Engineer: The surface this minibinder covers is a patch of loops and a short stretch of strand, with histidines, aromatic rings and acidic side chains, on an archaeal tRNA-(guanine-N1)-methyltransferase or one domain of it.

Target: MVSWVFAINENELADGEKKPLLLEGNAILLVRQEGNFYAMSNKCPHMGCPFSKGTLKGFIVKCPCHDWEFDIRNGEFLAASEIKDTVYGTKVSDGQVFVNMKGDL

Starting binder: SLEREVREIRLLLARIFPGRMDAQRALGAIYDERVREVREAGGEDAEEEIERIKRVFRDEEIELYRYYKRLAENQ

Predicted structure:
Amino acid sequence: MVSWVFAINENELADGEKKPLLLEGNAILLVRQEGNFYAMSNKCPHMGCPFSKGTLKGFIVKCPCHDWEFDIRNGEFLAASEIKDTVYGTKVSDGQVFVNMKGDL
Amino acid sequence: SLEREVREIRLLLARIFPGRMDAQRALGAIYDERVREVREAGGEDAEEEIERIKRVFRDEEIELYRYYKRLAENQ
């Protein structure tokens, strides 16, 4: 089952930028990189710190609290891939970015 | 050693708390205090020591995660 929720207009986020959003009560980090959009939970699995206040370098987001690094494409913690942040599907339709809030459980 | 000390703390916390988040919070508080102590003491190699503390705690926090995951999967 899918649930595409409008996030932002495509032109509101440039490559290398990230933006915190609240979608259906969920704290979401939306990232644009190399022309594609990536969505994940804005709450770090470690202790819940917001990824939006961290740093993005390529496809790696670094949590601001304890510097844990995650790949935005699959949500995996680089030091131990079984530790994952929730990732969400994205699509662009008519210049608008949507996030699949049902996820792929 | 720091490694042995942190491991023993992790094992104790895993026995006390039924869930990972409470154990993780307790371990995180100990980490924060250790980093604060190094910063307050100062010294030439404070940042190197903080990086070592960070790595030791990270490795034990990974083991904490693995423990609770196994517990949930093999009930």
């Amino acid at each position: 089952m899918v649930s595409w929720v409008f996030a932002i207009n495509e032109n509101e986020l440039a490559d290398g930028e990230k933006k915190p959003l609240l979608l259906e009560g969920n704290a979401i980090l939306l990232v644009r990189q190399e022309g594609n959009f990536y969505a994940m939970s804005n709450k770090c699995p470690h202790m819940g710190c917001p990824f939006s206040k961290g740093t993005l370098k390529g496809f790696i987001v670094k949590c601001p609290c304890h510097d844990w690094e995650f790949d935005i494409r699959n949500g995996e913690f680089l030091a131990a891939s079984e530790i994952k942040d929730t990732v969400y599907g994205t699509k662009v339709s008519d210049g608008q970015v949507f996030v699949n809030m049902k996820g792929d459980l | 050693s720091l490694e042995r000390e942190v491991r023993e703390i992790r094992l104790l916390l895993a026995r006390i708390f039924p869930g990972r988040m409470d154990a993780q919070r307790a371990l995180g508080a100990i980490y924060d205090e250790r980093v604060r102590e190094v910063r307050e003491a100062g010294g030439e190699d404070a940042e190197e020591e903080i990086e070592r503390i960070k790595r030791v705690f990270r490795d034990e926090e990974i083991e904490l995660y693995r423990y609770y995951k196994r517990l949930a999967e093999n009930q």

Analyst: The binder's second and third helices face that patch. Every structure and outcome here is a prediction, with no measured affinity behind it. Each design is compared with the incumbent, the best so far.

Engineer: Take binder substitutions M21Q and Y65H. M21 grazes target H46 and M47; Y65 rests on target E82 and I83 and hydrogen-bonds to the E82 backbone.

Analyst: That design is predicted to bind worse. Q21 has no stable partner, H65 keeps only target I83, and binder R20 loses its bond to target P45. The smaller ring may fall short of E82.

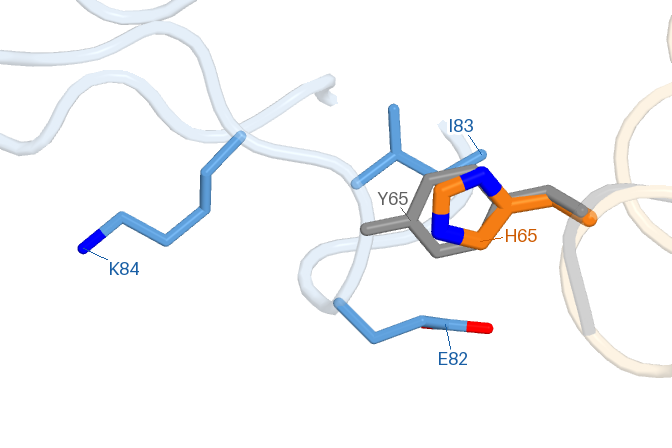
Y65H near target E82 and I83, with the old side chain gray, the new orange and the target blue. These views use one predicted model apiece and draw its polar contacts as dashes; the text follows the consensus of the predictions, so the two can differ.

Engineer: What about Y65L with R58E? R58 lies against target W68, F77 and A79.

Analyst: It is far inferior by the score, with no reliable placement on the target. Either substitution could be responsible.

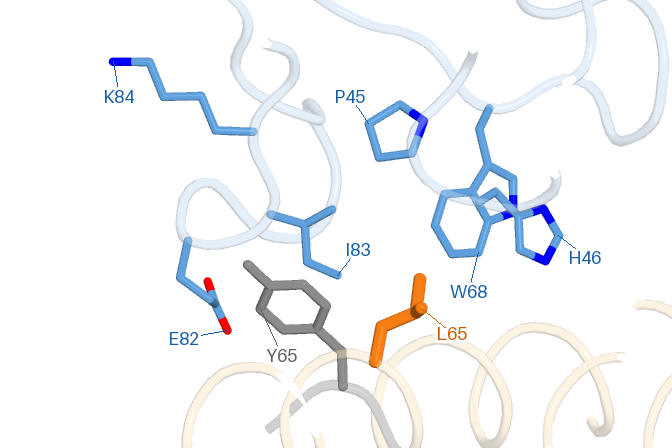
Y65L near target E82 and I83.

Engineer: And Y65V with Q24R? Q24 touches and hydrogen-bonds to target H46.

Analyst: Much less likely to bind, by the model. The binding position is again uncertain, so contacts offer no explanation.

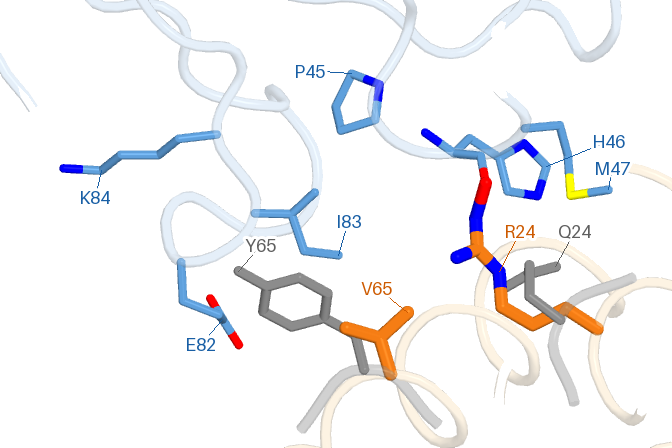
Q24R and Y65V near target H46, E82 and I83.

Engineer: Suppose Y65Q alone replaces the ring beside target E82 and I83.

Analyst: Predicted binding is worse. Q65 keeps I83 and bonds to the target P45 backbone, but leaves E82, while binder R20 loses P45 and I62 loses target A79. A broad ring probably covers this spot better.

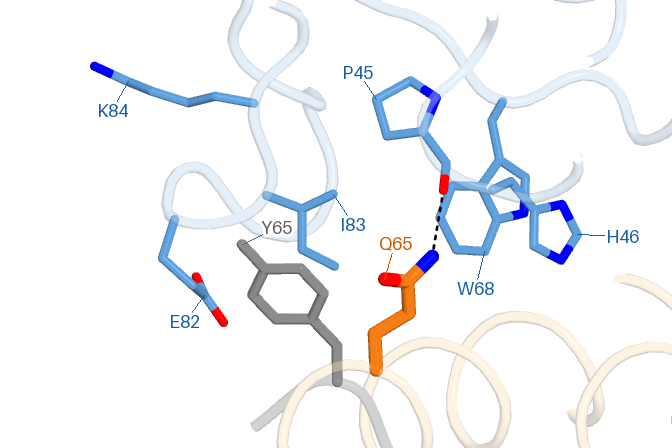
Y65Q near target P45, E82 and I83.

Engineer: How do Y31E and R58Q fare? Y31 leans on target H66, and R58 on target W68, F77 and A79.

Analyst: The design is superior by the score, and both substitutions carry forward. E31 still meets H66, and Q58 keeps W68 and F77. A carboxylate may suit the neighboring histidine, though neither substitution is isolated here.

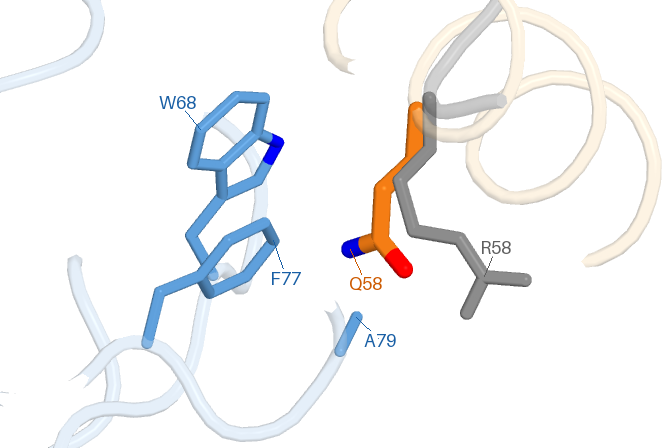
R58Q near target W68, F77 and A79.

Engineer: Now Q58R with I62T. Q58 meets target W68 and F77; I62 covers target F77, A79 and A80.

Analyst: This is predicted to bind far worse. R58 regains A79, but T62 retains only F77. Small, polar threonine plausibly leaves that nonpolar patch underfilled.

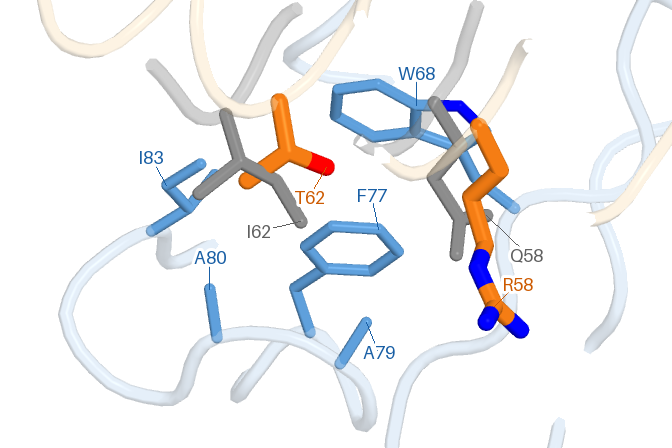
I62T and Q58R near target F77, A79 and A80.

Engineer: What if Q58R, by those same target rings, comes with E31M, at the glutamate touching target H66?

Analyst: By the score, it is far inferior. M31 still touches H66, while R58 holds only F77. Losing the acid may matter, but the two effects are entangled.

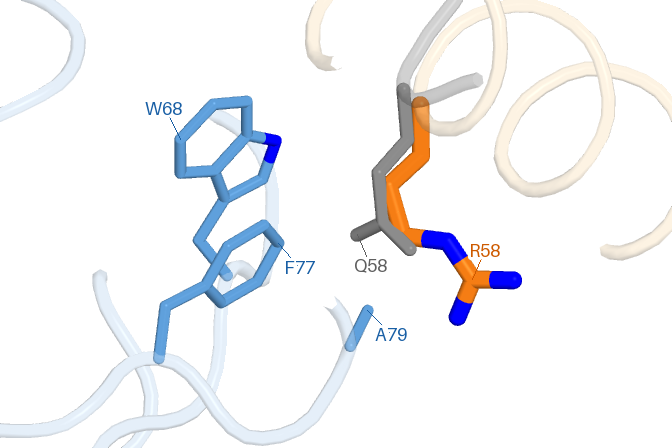
Q58R near target W68 and F77.

Engineer: Consider E61W. E61 hydrogen-bonds to target H46 and sits against both it and W68.

Analyst: The model makes this more likely to bind, so it becomes the incumbent. W61 spans target H46, W68 and I83, and binder K54 gains target H66. The extra nonpolar coverage apparently outweighs the lost bond and binder Q24's reduced contact with H46.

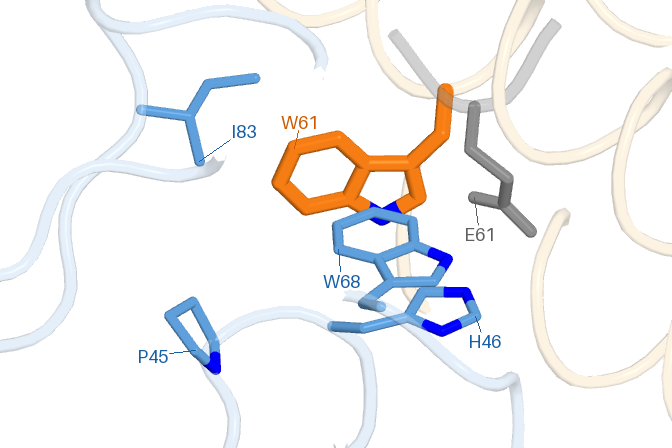
E61W near target H46, W68 and I83.

Engineer: Then G28Y with W61Y? G28 only skims target H46 and M47, while W61 covers H46, W68 and I83.

Analyst: Predicted binding is much worse. The binder shifts, with Y61 keeping only H46. Y28 meets target H66, which binder E31, D32 and K54 all lose, suggesting that the added ring crowds them out.

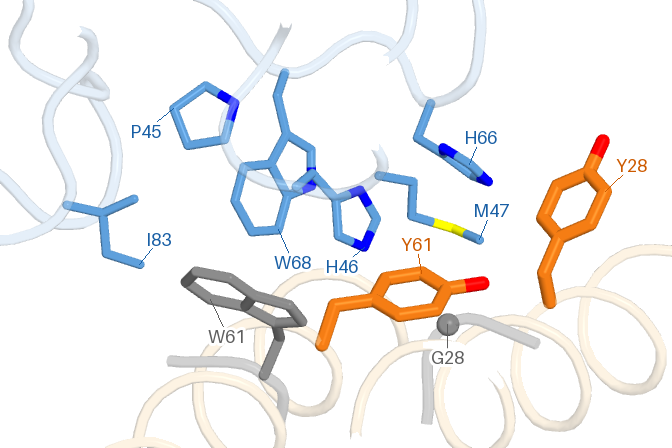
W61Y and G28Y near target H46, H66 and W68.

Engineer: What of reverting with Q58R and W61E? Q58 touches target W68 and F77, and W61 target H46, W68 and I83.

Analyst: That is inferior by the score. R58 recovers target A79 and E61 its H46 bond, but position 61 gives up I83, consistent with the value of nonpolar coverage there.

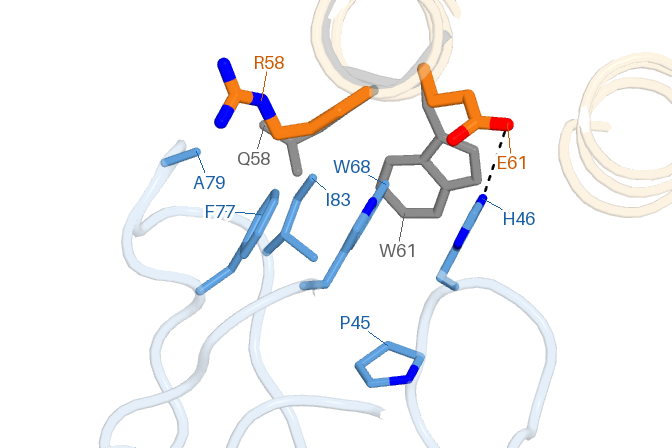
W61E and Q58R near target H46, W68 and I83.

Engineer: And G28F alone, where glycine skims target H46 and M47?

Analyst: It is far less likely to bind, by the model. F28 contacts target H46 and H66, but binder Y65 loses target E82. A ring here probably props the helices away from their seat.

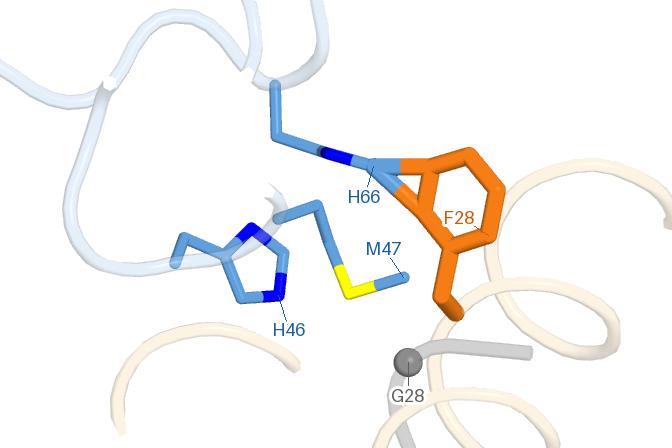
G28F near target H46, M47 and H66.

Engineer: Take R25W and Q58W. R25 brushes target M47, and Q58 rests on target W68 and F77.

Analyst: The pair is predicted to bind far worse, without a trustworthy arrangement of the complex. Excess bulk at either site is only a guess.

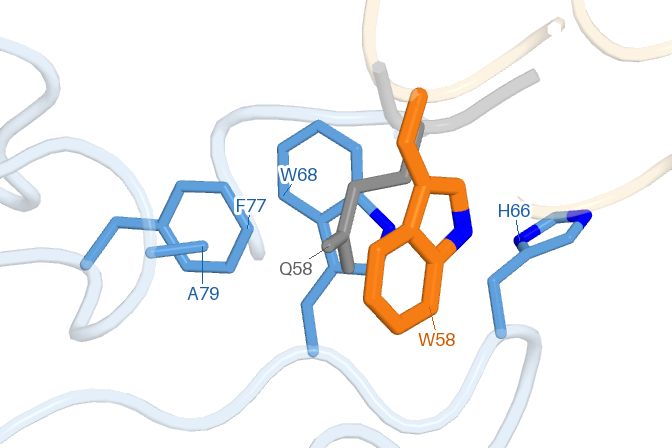
Q58W near target W68 and F77.

Engineer: How about W61S with Y65W? W61 covers target H46, W68 and I83; Y65 touches target E82 and I83 and bonds to the E82 backbone.

Analyst: This is predicted to bind better and is the new incumbent. S61 keeps W68, and W65 covers E82 and I83 without the bond. Binder R20 bonds to the target P45 and H46 backbones, and M21 settles against target M47. Serine may make room for the larger ring one helical turn away, but the credit belongs to the pair.

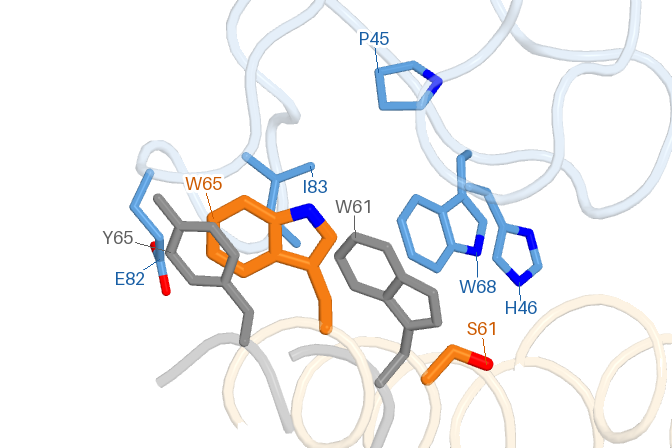
W61S and Y65W near target W68, E82 and I83.

Engineer: What does R66G do? Binder R66 forms a salt bridge with target E82.

Analyst: The design is inferior by the score. G66 makes no lasting contact, so the lost charge pair is a likely cause; glycine may also loosen the helix.

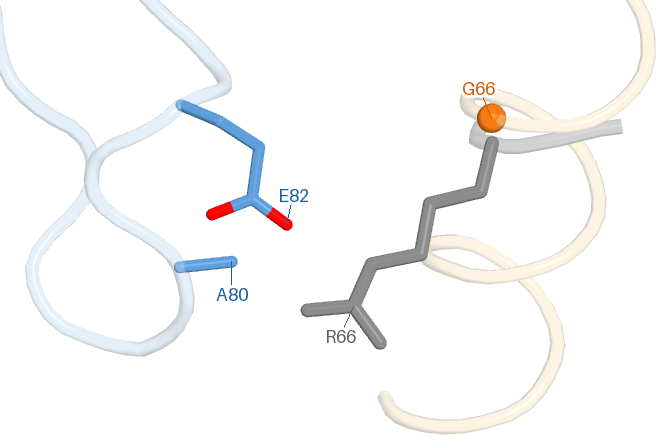
R66G near target A80 and E82.

Engineer: And G28M with D32L? The G28 backbone and D32 now both hydrogen-bond to target H66.

Analyst: Less likely to bind, by the model. M28 touches target H46 and H66, but L32 has no consistent partner, and binder K54 loses its salt bridge to target D67. Nonpolar contact seems a poor replacement for these polar links.

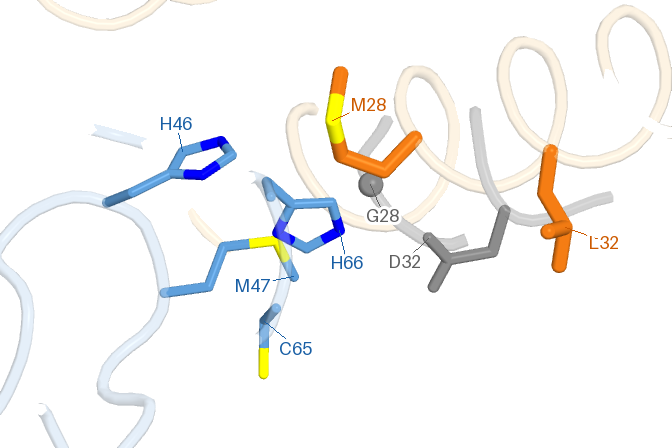
G28M and D32L near target H46 and H66.

Engineer: Consider D32E and S61N. D32 bonds to target H66, and S61 touches target W68.

Analyst: They are far inferior by the score. Both contacts survive, yet binder R20 loses its backbone bonds and M21 leaves target M47. Either longer side chain might nudge the binder out of register.

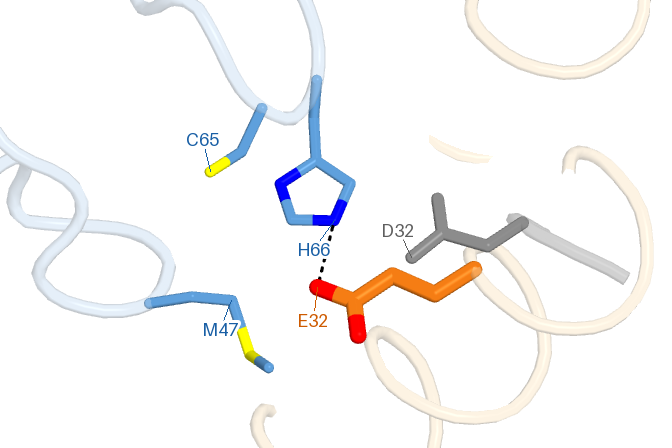
D32E near target M47 and H66.

Engineer: What about R20Q and K54W? R20 bonds to the target P45 and H46 backbones, and K54 pairs with target D67.

Analyst: Binding is predicted to be much worse. Neither replacement engages the target steadily, and binder E31 loses target H66. Two polar anchors disappear together, so their shares are unclear.

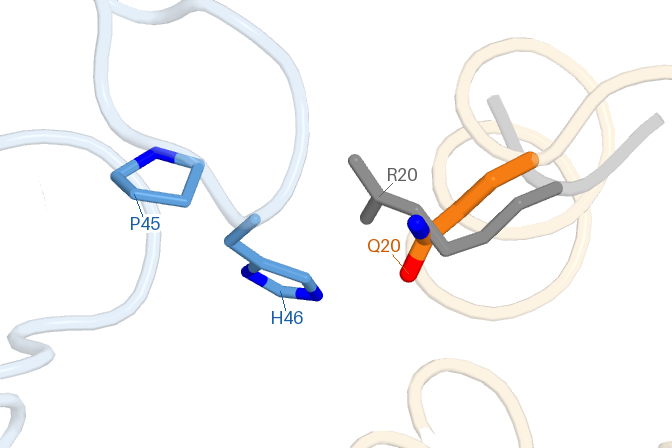
R20Q near target P45 and H46.

Engineer: And E31M alone, where glutamate touches target H66?

Analyst: By the model, that is much less likely to bind. M31 keeps the contact, but binder D32 loses its bond to H66, and R25 its bond to the target M47 backbone. The acid may help maintain this polar network.

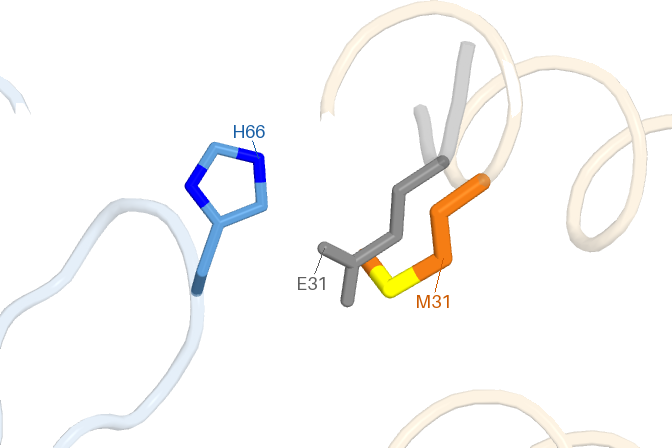
E31M near target H66.

Engineer: Take I62F with R66N. I62 fits against target F77, A79, A80 and I83; R66 pairs with target E82.

Analyst: The design is predicted to bind far worse. F62 keeps only A80 and I83, and N66 loses the salt bridge. A rigid ring may fit poorly, though removing arginine is already costly by itself.

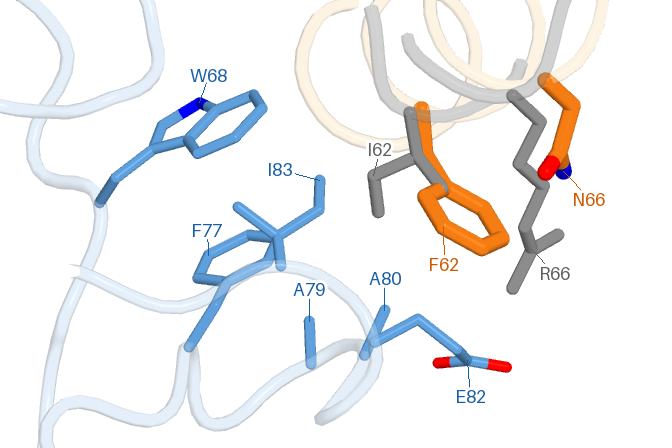
I62F and R66N near target F77, A80, E82 and I83.

Engineer: Which design comes out best?

Analyst: The one carrying Y31E, R58Q, E61S and Y65W. It is far superior to the start by the score, with a confidently modelled interface.

Final binder: SLEREVREIRLLLARIFPGRMDAQRALGAIEDERVREVREAGGEDAEEEIERIKRVFQDESIELWRYYKRLAENQ

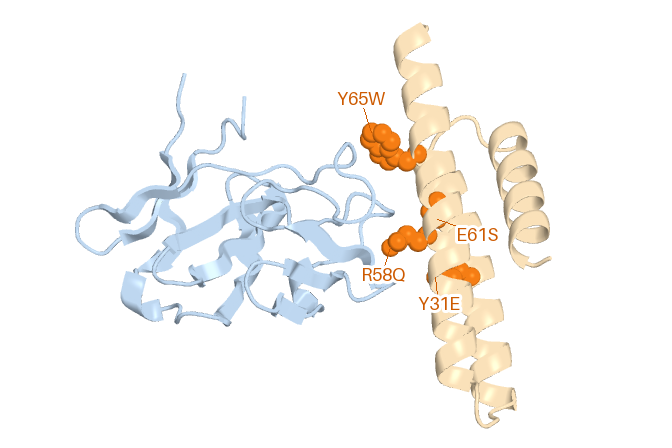
The final complex, with the target pale blue, the binder pale orange and side chains that differ from the start as orange spheres.

Engineer: What does this target want from a binder?

Analyst: The predictions favor a nonpolar center with polar anchors around it. On the third helix, that means isoleucine at 62 over target F77, A79 and A80, glutamine at 58 against target W68 and F77, and a large aromatic at 65 over target E82 and I83. Position 61 does well as tryptophan alongside Y65, and better as serine alongside W65. Binder K54 and R66 supply positive partners for target D67 and E82.

On the second helix, they favor R20, Q24 and R25 bonding to the target's P45 to M47 loop, with G28, E31 and D32 around target H66. They disfavor bulk at 28, methionine at 31, a smaller side chain at 65 and loss of the arginine at 66. The preferences at 20, 24, 25, 32, 54, 58 and 62 are less certain, since those positions change only in pairs.